Client: My target is a DUF5615 family PIN-like protein from the Terrabacteria group, possibly just one domain of it.

Target sequence: MRFLVDEHIPLAVTRQLQRRYPQQVDVVRVVEVGLKGAADPAVLAWAAEQNRILITRDKATITRFAYERVAQGLAMPGVITLTRQLAILQELALIVECGVPEDLRGAVYFIP

Starting nanobody: EVQLVESGGGLVQAGGSLRLSCVASGIDISDASMAWYRQPPGNERDWVATILINGTAYADSVKGRFTVSRDNAKNTLYLQMNSLEPEDTATYYCWDIDNEIWGQGTLVTVSS

Co-folded model of the target and the binder:
Amino acid sequence: MRFLVDEHIPLAVTRQLQRRYPQQVDVVRVVEVGLKGAADPAVLAWAAEQNRILITRDKATITRFAYERVAQGLAMPGVITLTRQLAILQELALIVECGVPEDLRGAVYFIP
Amino acid sequence: EVQLVESGGGLVQAGGSLRLSCVASGIDISDASMAWYRQPPGNERDWVATILINGTAYADSVKGRFTVSRDNAKNTLYLQMNSLEPEDTATYYCWDIDNEIWGQGTLVTVSS
Repeated sequence: MRFLVDEHIPLAVTRQLQRRYPQQVDVVRVVEVGLKGAADPAVLAWAAEQNRILITRDKATITRFAYERVAQGLAMPGVITLTRQLAILQELALIVECGVPEDLRGAVYFIP
Repeated sequence: EVQLVESGGGLVQAGGSLRLSCVASGIDISDASMAWYRQPPGNERDWVATILINGTAYADSVKGRFTVSRDNAKNTLYLQMNSLEPEDTATYYCWDIDNEIWGQGTLVTVSS
């Protein structure tokens, strides 16, 4: 699974996910690709171009823009939104171990 | 303690080439995410390129013309700039993403 990670996600979570699944996970952070502080539509467009699933904090506007892309027939590889800091790695690990990229295509998944 | 020093800027004619260097101290660049940014006269800093542990990323405006690389023995980040255009005129900065440290910049002027 290829991910794009929002700057509000702890670096330690990103590093632990890559370390745990080095053959299955490819993670890039928004700060690493010139998207620090970029608007949600720009982040989603870049993620779609790169075929990356966006991992971000729970933001109502990201959900709206994600589904607007789907409604317009634009690529949307998937969005995972996080509302709690606890168990973030455990929940992402389940998605990596049990899911495939097609399960997330065009969807916004909320991790409470 | 982390310091980044850019060099290699100068005046070059359109179509020419330059190689910029960024010498790092206080970090080991072999396992760091490092980037190049540029600030055109009168404008904000724009992302140019990033070197990751296992890959590279480029802004669309420089793809195919610029190459980022590192020499771990010299603890030095490079930006090879080919087919330079007047719009590439800018001060170029080295950026340590995780420590949030900027170098002081090196000026590149591309004349037509």

Where does the nanobody sit?

Consultant: On a patch formed by the target's Asp26–Arg29 strand and neighbouring helices and loops. Numbering runs sequentially along each chain, without an antibody scheme. The binder's Ser33, Thr50, Leu52 and Ile97 surround target Glu32, its framework Trp47 rests on Val33 and Gly34, and its Asp98 pairs with Arg15 and Arg29. All structures and outcomes here come from prediction and may not reflect real binding.

Client: Is the S33R/D98W version a better binder than the starting design?

Consultant: No, it is predicted to be poorer, with no reliable pose. In CDR1, Ser33 normally hydrogen-bonds to target Glu32, and arginine may be too long for that spot. In CDR3, tryptophan cannot reproduce Asp98's salt bridges. Either change could be responsible.

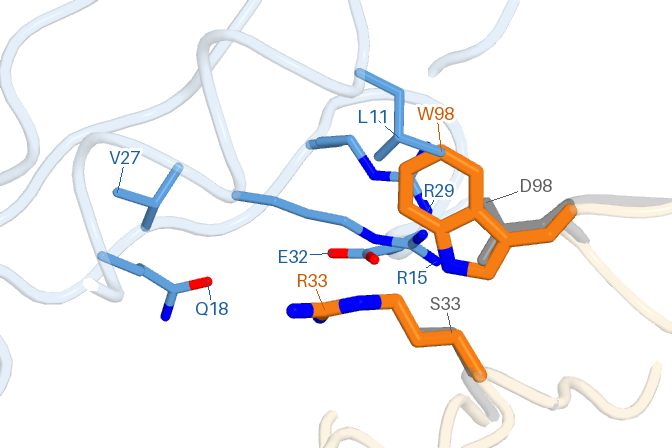
S33R/D98W laid onto the earlier pose near target Arg15, Arg29 and Glu32, with old side chains gray, new ones orange and target residues blue. In every panel, a dashed line is a polar contact in that particular model; only those that persist from model to model count as bonds in the text.

Client: How does N54H/A57Q stack up against the starting design?

Consultant: Ahead on predicted binding. In CDR2, Asn54 has no lasting contact, whereas histidine lies against target Gln18 and hydrogen-bonds to the Val27 backbone. Ala57 only grazes target Val33, while glutamine reaches both Val28 and Val33. The extra reach probably helps, though I cannot divide the credit. Both changes carry forward.

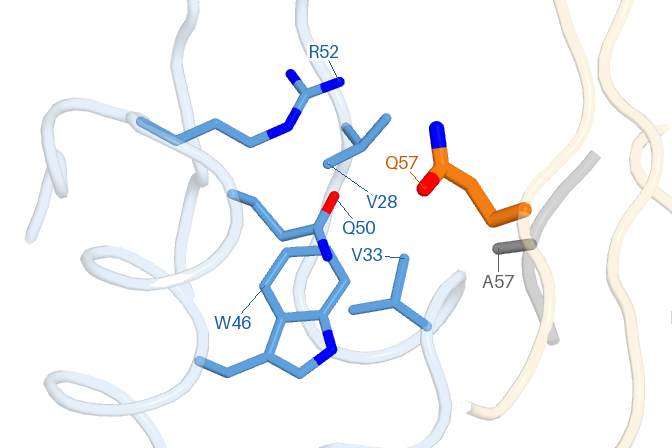
A57Q beside target Val28, Val33 and Trp46.

Client: If I now introduce I97V, does binding go down?

Consultant: No, it is expected to go up. The smaller CDR3 side chain still touches target Val31 and Glu32. Meanwhile, binder Ser33 regains its starting hydrogen bond to Glu32, and Leu52 picks up target Val28. Trimming a methylene may let the loops settle closer. Val97 stays.

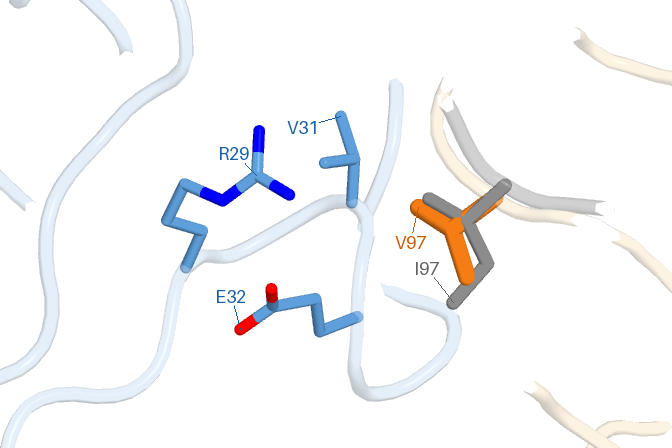
I97V near target Arg29, Val31 and Glu32.

Client: Does T50K/L52R improve on the best design so far?

Consultant: No, it is modelled as far poorer, and its placement is uncertain. Positive charges near target Glu32 sound attractive, but Thr50 already hydrogen-bonds to that residue's backbone, and Leu52 fits against it and Val28. Two long side chains probably overcrowd this part of CDR2.

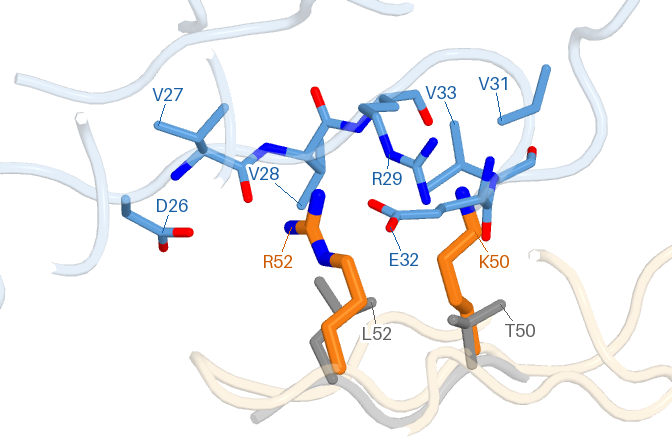
T50K/L52R laid onto the earlier pose around target Val28 and Glu32.

Client: How does L52Y/V97A compare?

Consultant: It falls behind in the predictions. Tyr52 hydrogen-bonds to the target's Asp26 and Arg52 but leaves Glu32. Ala97 makes a backbone hydrogen bond to target Arg29 but gives up the packing on Val31 and Glu32. Binder His54 loses its bond to Val27, Glu100 loses its salt bridge to target Lys36, and Asp98 nears the like-charged Glu32. The new bonds apparently don't pay for that rearrangement.

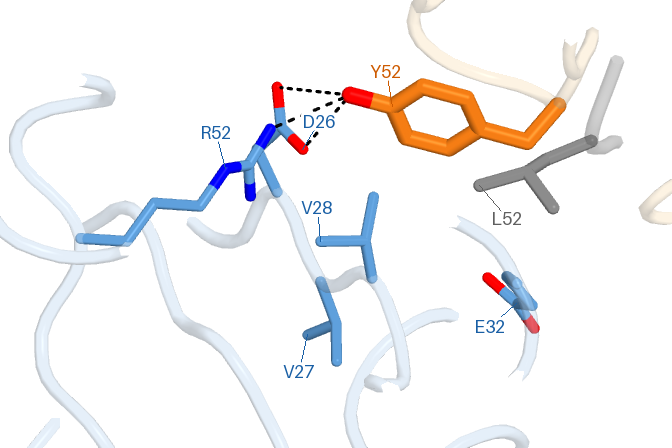
L52Y among target Asp26, Val28, Glu32 and Arg52.

Client: Would S33R/V97D weaken binding?

Consultant: Yes, predicted binding drops sharply, and no dependable pose emerges. Arginine again replaces the small hydrogen-bonding Ser33. Aspartate puts a negative charge where Val97 meets target Val31 and the acidic Glu32. Both are plausible liabilities.

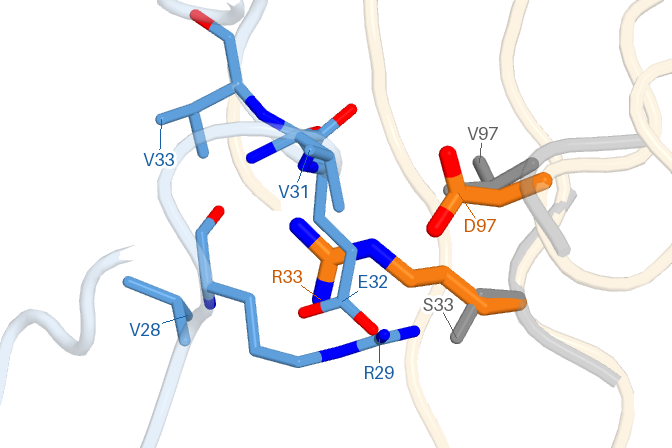
S33R/V97D laid onto the earlier pose beside target Val31 and Glu32.

Client: Is L52Y alone better than the best design so far?

Consultant: No, it is predicted to be much poorer. Tyrosine keeps leucine's contacts with target Val28 and Glu32 and adds a hydrogen bond to Asp26, but binder His54 again loses the Val27 backbone. I infer that the ring disturbs its neighbour's fit.

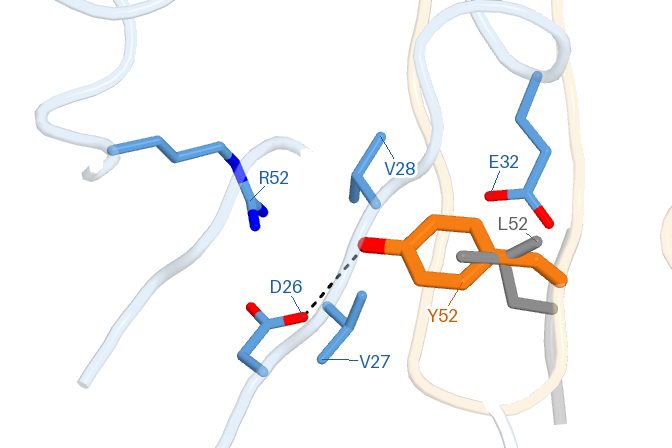
L52Y beside target Asp26, Val27, Val28 and Glu32.

Client: Where does L52Q stand?

Consultant: Roughly level on computed binding. Glutamine gives up leucine's contact with target Val28, stays against Glu32, and hydrogen-bonds to both Glu32 and the Val27 backbone. The polar gains seem to offset the lost hydrophobic packing, so Leu52 remains.

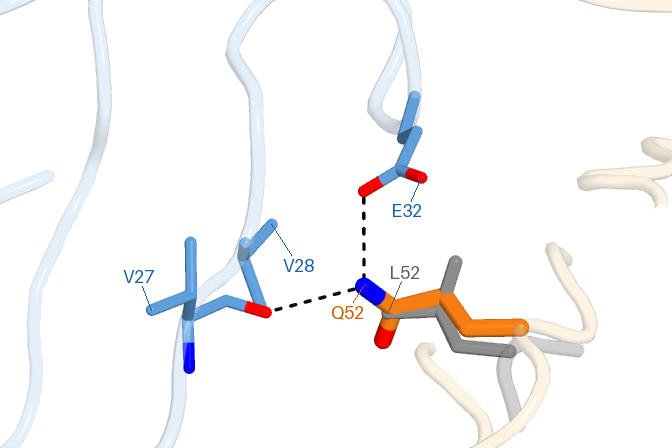
L52Q with target Val27, Val28 and Glu32.

Client: If I introduce D31N, does binding drop?

Consultant: No, it is expected to hold steady. Aspartate and asparagine alike only brush target Arg15 from this CDR1 position, so the charge appears to matter little. Asp31 stays.

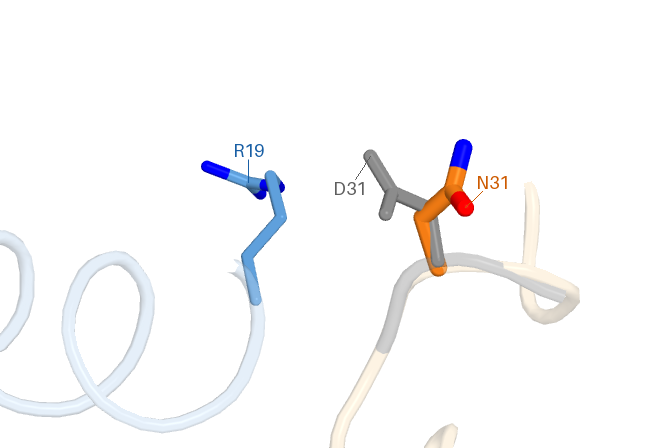
D31N near target Arg19.

Client: Does W95N make a better binder?

Consultant: No, the two are predicted to be on par. Neither residue at this CDR3 position keeps up a target contact, which may explain why so large a swap is tolerated. Binder Leu52 slips off target Val28 at no evident cost. The change is not kept.

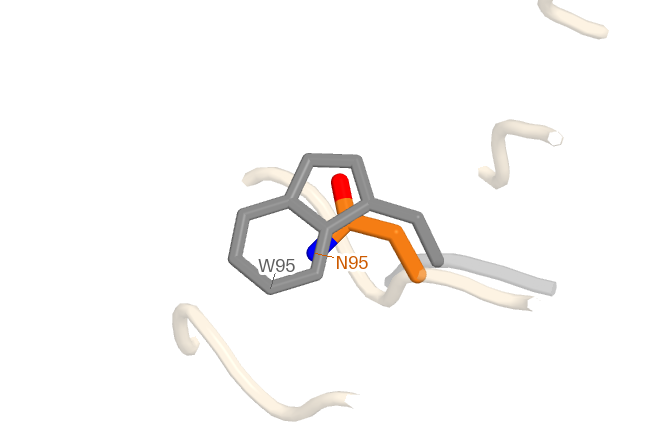
W95N, with no target residue close enough to be drawn.

Client: How does D31N/H54F measure up?

Consultant: It is modelled as behind. Asn31 still just skims target Arg15 and was neutral alone, which points to position 54. In the best design so far, His54 hydrogen-bonds to target Gln18, Asp26 and the Val27 backbone. Phenylalanine still rests on Gln18, but its ring has no nitrogens to make those bonds.

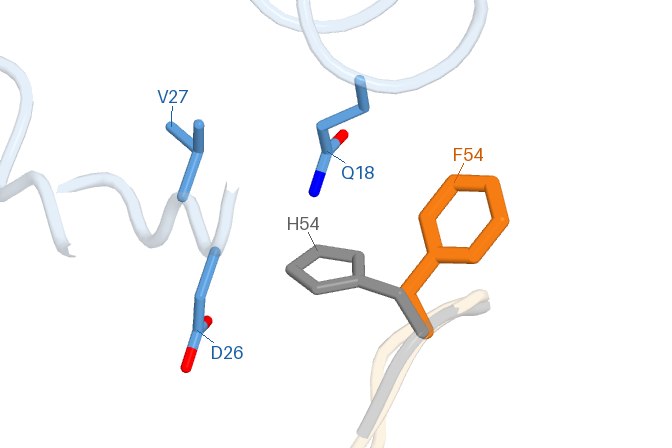
H54F facing target Gln18, Asp26 and Val27.

Client: Does binding go down with D31E/L52Y?

Consultant: Yes, steeply, in the predictions. Glu31 is as marginal to target Arg15 as aspartate. Tyr52 covers Val28 and Glu32 as leucine does, yet binder His54 loses its bonds to Gln18 and Val27. This resembles L52Y alone, so tyrosine is the likely cause.

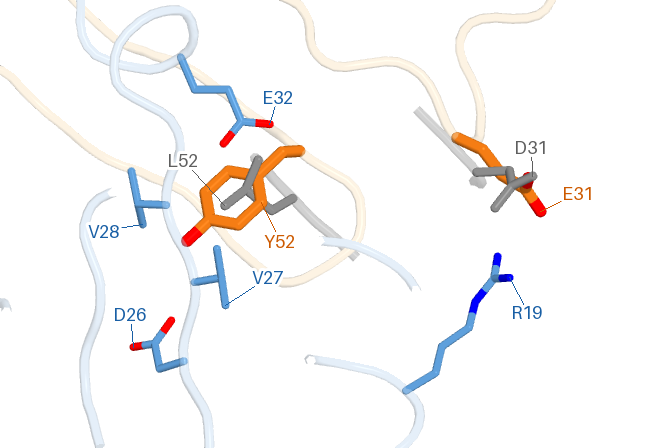
D31E/L52Y with target Arg19, Val27, Val28 and Glu32.

Client: Is the H54N/Q57L version an improvement?

Consultant: No, it is expected to bind less well. Leu57 preserves glutamine's contacts with target Val28 and Val33, but Asn54 scarcely reaches Gln18 and Asp26, and histidine's hydrogen bonds vanish. Binder Tyr37 gains target Gly34, while Leu52 loses Val28. I suspect position 54 most, although the changes come together.

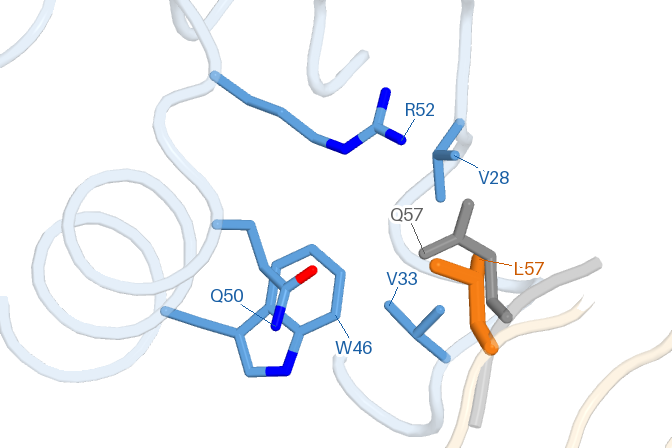
Q57L beside target Val28, Val33 and Trp46.

Client: How does L52M/H54I fare?

Consultant: Far behind on predicted binding. Methionine holds on to target Glu32 but not Val28. Isoleucine has only glancing contact with Gln18, Asp26 and Val27, and its side chain cannot hydrogen-bond. Together they seem to loosen CDR2's hold on the strand.

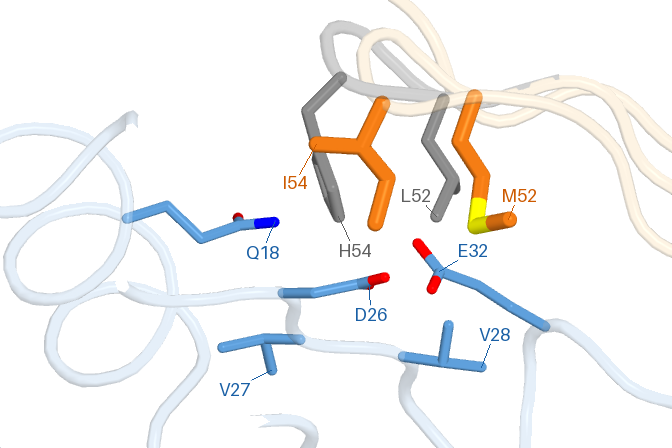
L52M/H54I near target Gln18, Asp26, Val27 and Glu32.

Client: And if I introduce S33H/L52I, does binding fall?

Consultant: Yes, it is predicted to fall a long way, without a trustworthy pose. Both positions normally touch target Glu32. Histidine is much bulkier than serine, and isoleucine branches closer to the backbone than leucine, so either might spoil the fit.

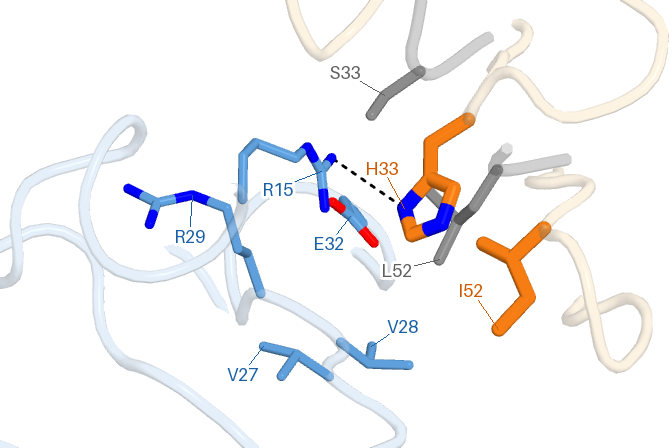
S33H/L52I laid onto the earlier pose near target Val28, Arg29 and Glu32.

Client: Does L52Q/I53S beat the best design so far?

Consultant: Yes, it is the better binder in the predictions. Gln52 again hydrogen-bonds to target Glu32 and the Val27 backbone. Since L52Q alone was level, Ser53 appears to make the difference, by itself or in concert with glutamine. Neither isoleucine nor serine there contacts the target consistently, so the contacts don't explain the gain. Both changes carry forward.

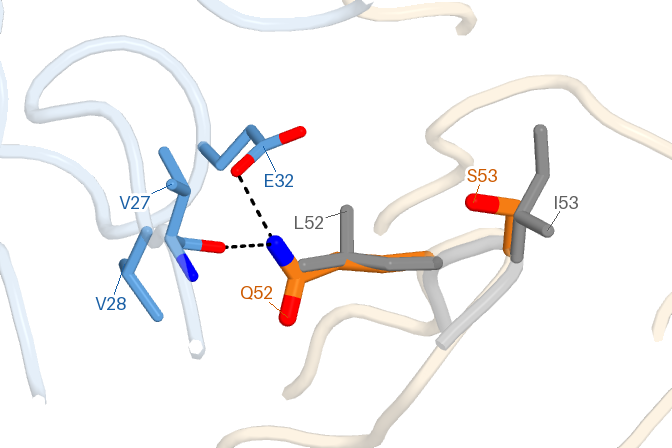
L52Q/I53S beside target Val27, Val28 and Glu32.

Client: How does T50V/D98Q stack up against that?

Consultant: Far behind in expected binding, with no settled pose. Valine has threonine's shape but lacks the hydroxyl that can bond to the backbone of target Glu32. Glutamine lacks the charge for Asp98's salt bridges to Arg15 and Arg29. Either loss could matter.

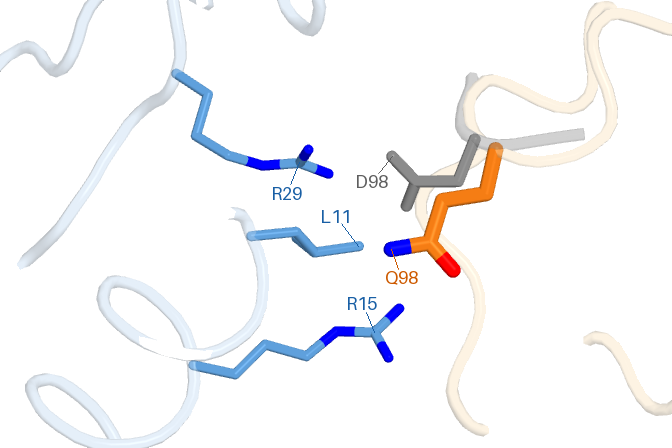
D98Q laid onto the earlier pose near target Leu11, Arg15 and Arg29.

Client: Which design is best overall?

Consultant: The one carrying L52Q/I53S/N54H/A57Q/I97V. It is predicted to bind far better than the starting nanobody, with a confidently modelled interface.

Final sequence: EVQLVESGGGLVQAGGSLRLSCVASGIDISDASMAWYRQPPGNERDWVATIQSHGTQYADSVKGRFTVSRDNAKNTLYLQMNSLEPEDTATYYCWDVDNEIWGQGTLVTVSS

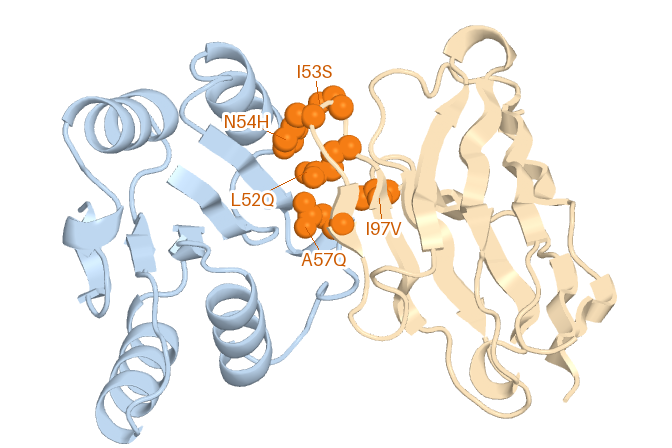
The whole final complex, with the target pale blue, the binder pale orange and side chains that differ from the start as orange spheres.

Client: So what does this target want from a binder?

Consultant: The predictions favor a close fit around target Glu32, with small hydroxyl side chains at binder positions 33 and 50, glutamine at 52 paired with serine at 53, and a compact hydrophobic valine at 97. Along the target's strand, they favor histidine at 54, bonding to Gln18 and the Val27 backbone, and a side chain at 57 long enough to reach Val28 and Val33. Binder Trp47 covers target Val33 and Gly34, while acidic residues at 98 and 100 meet the target's Arg15, Arg29 and Lys36. Positions 31 and 95 look tolerant.

The predictions argue against tyrosine at 52 and against giving up histidine's hydrogen bonds at 54. Bulky or charged replacements at 33, 50 and 97, and loss of the charge at 98, also look risky, though that evidence comes only from paired changes.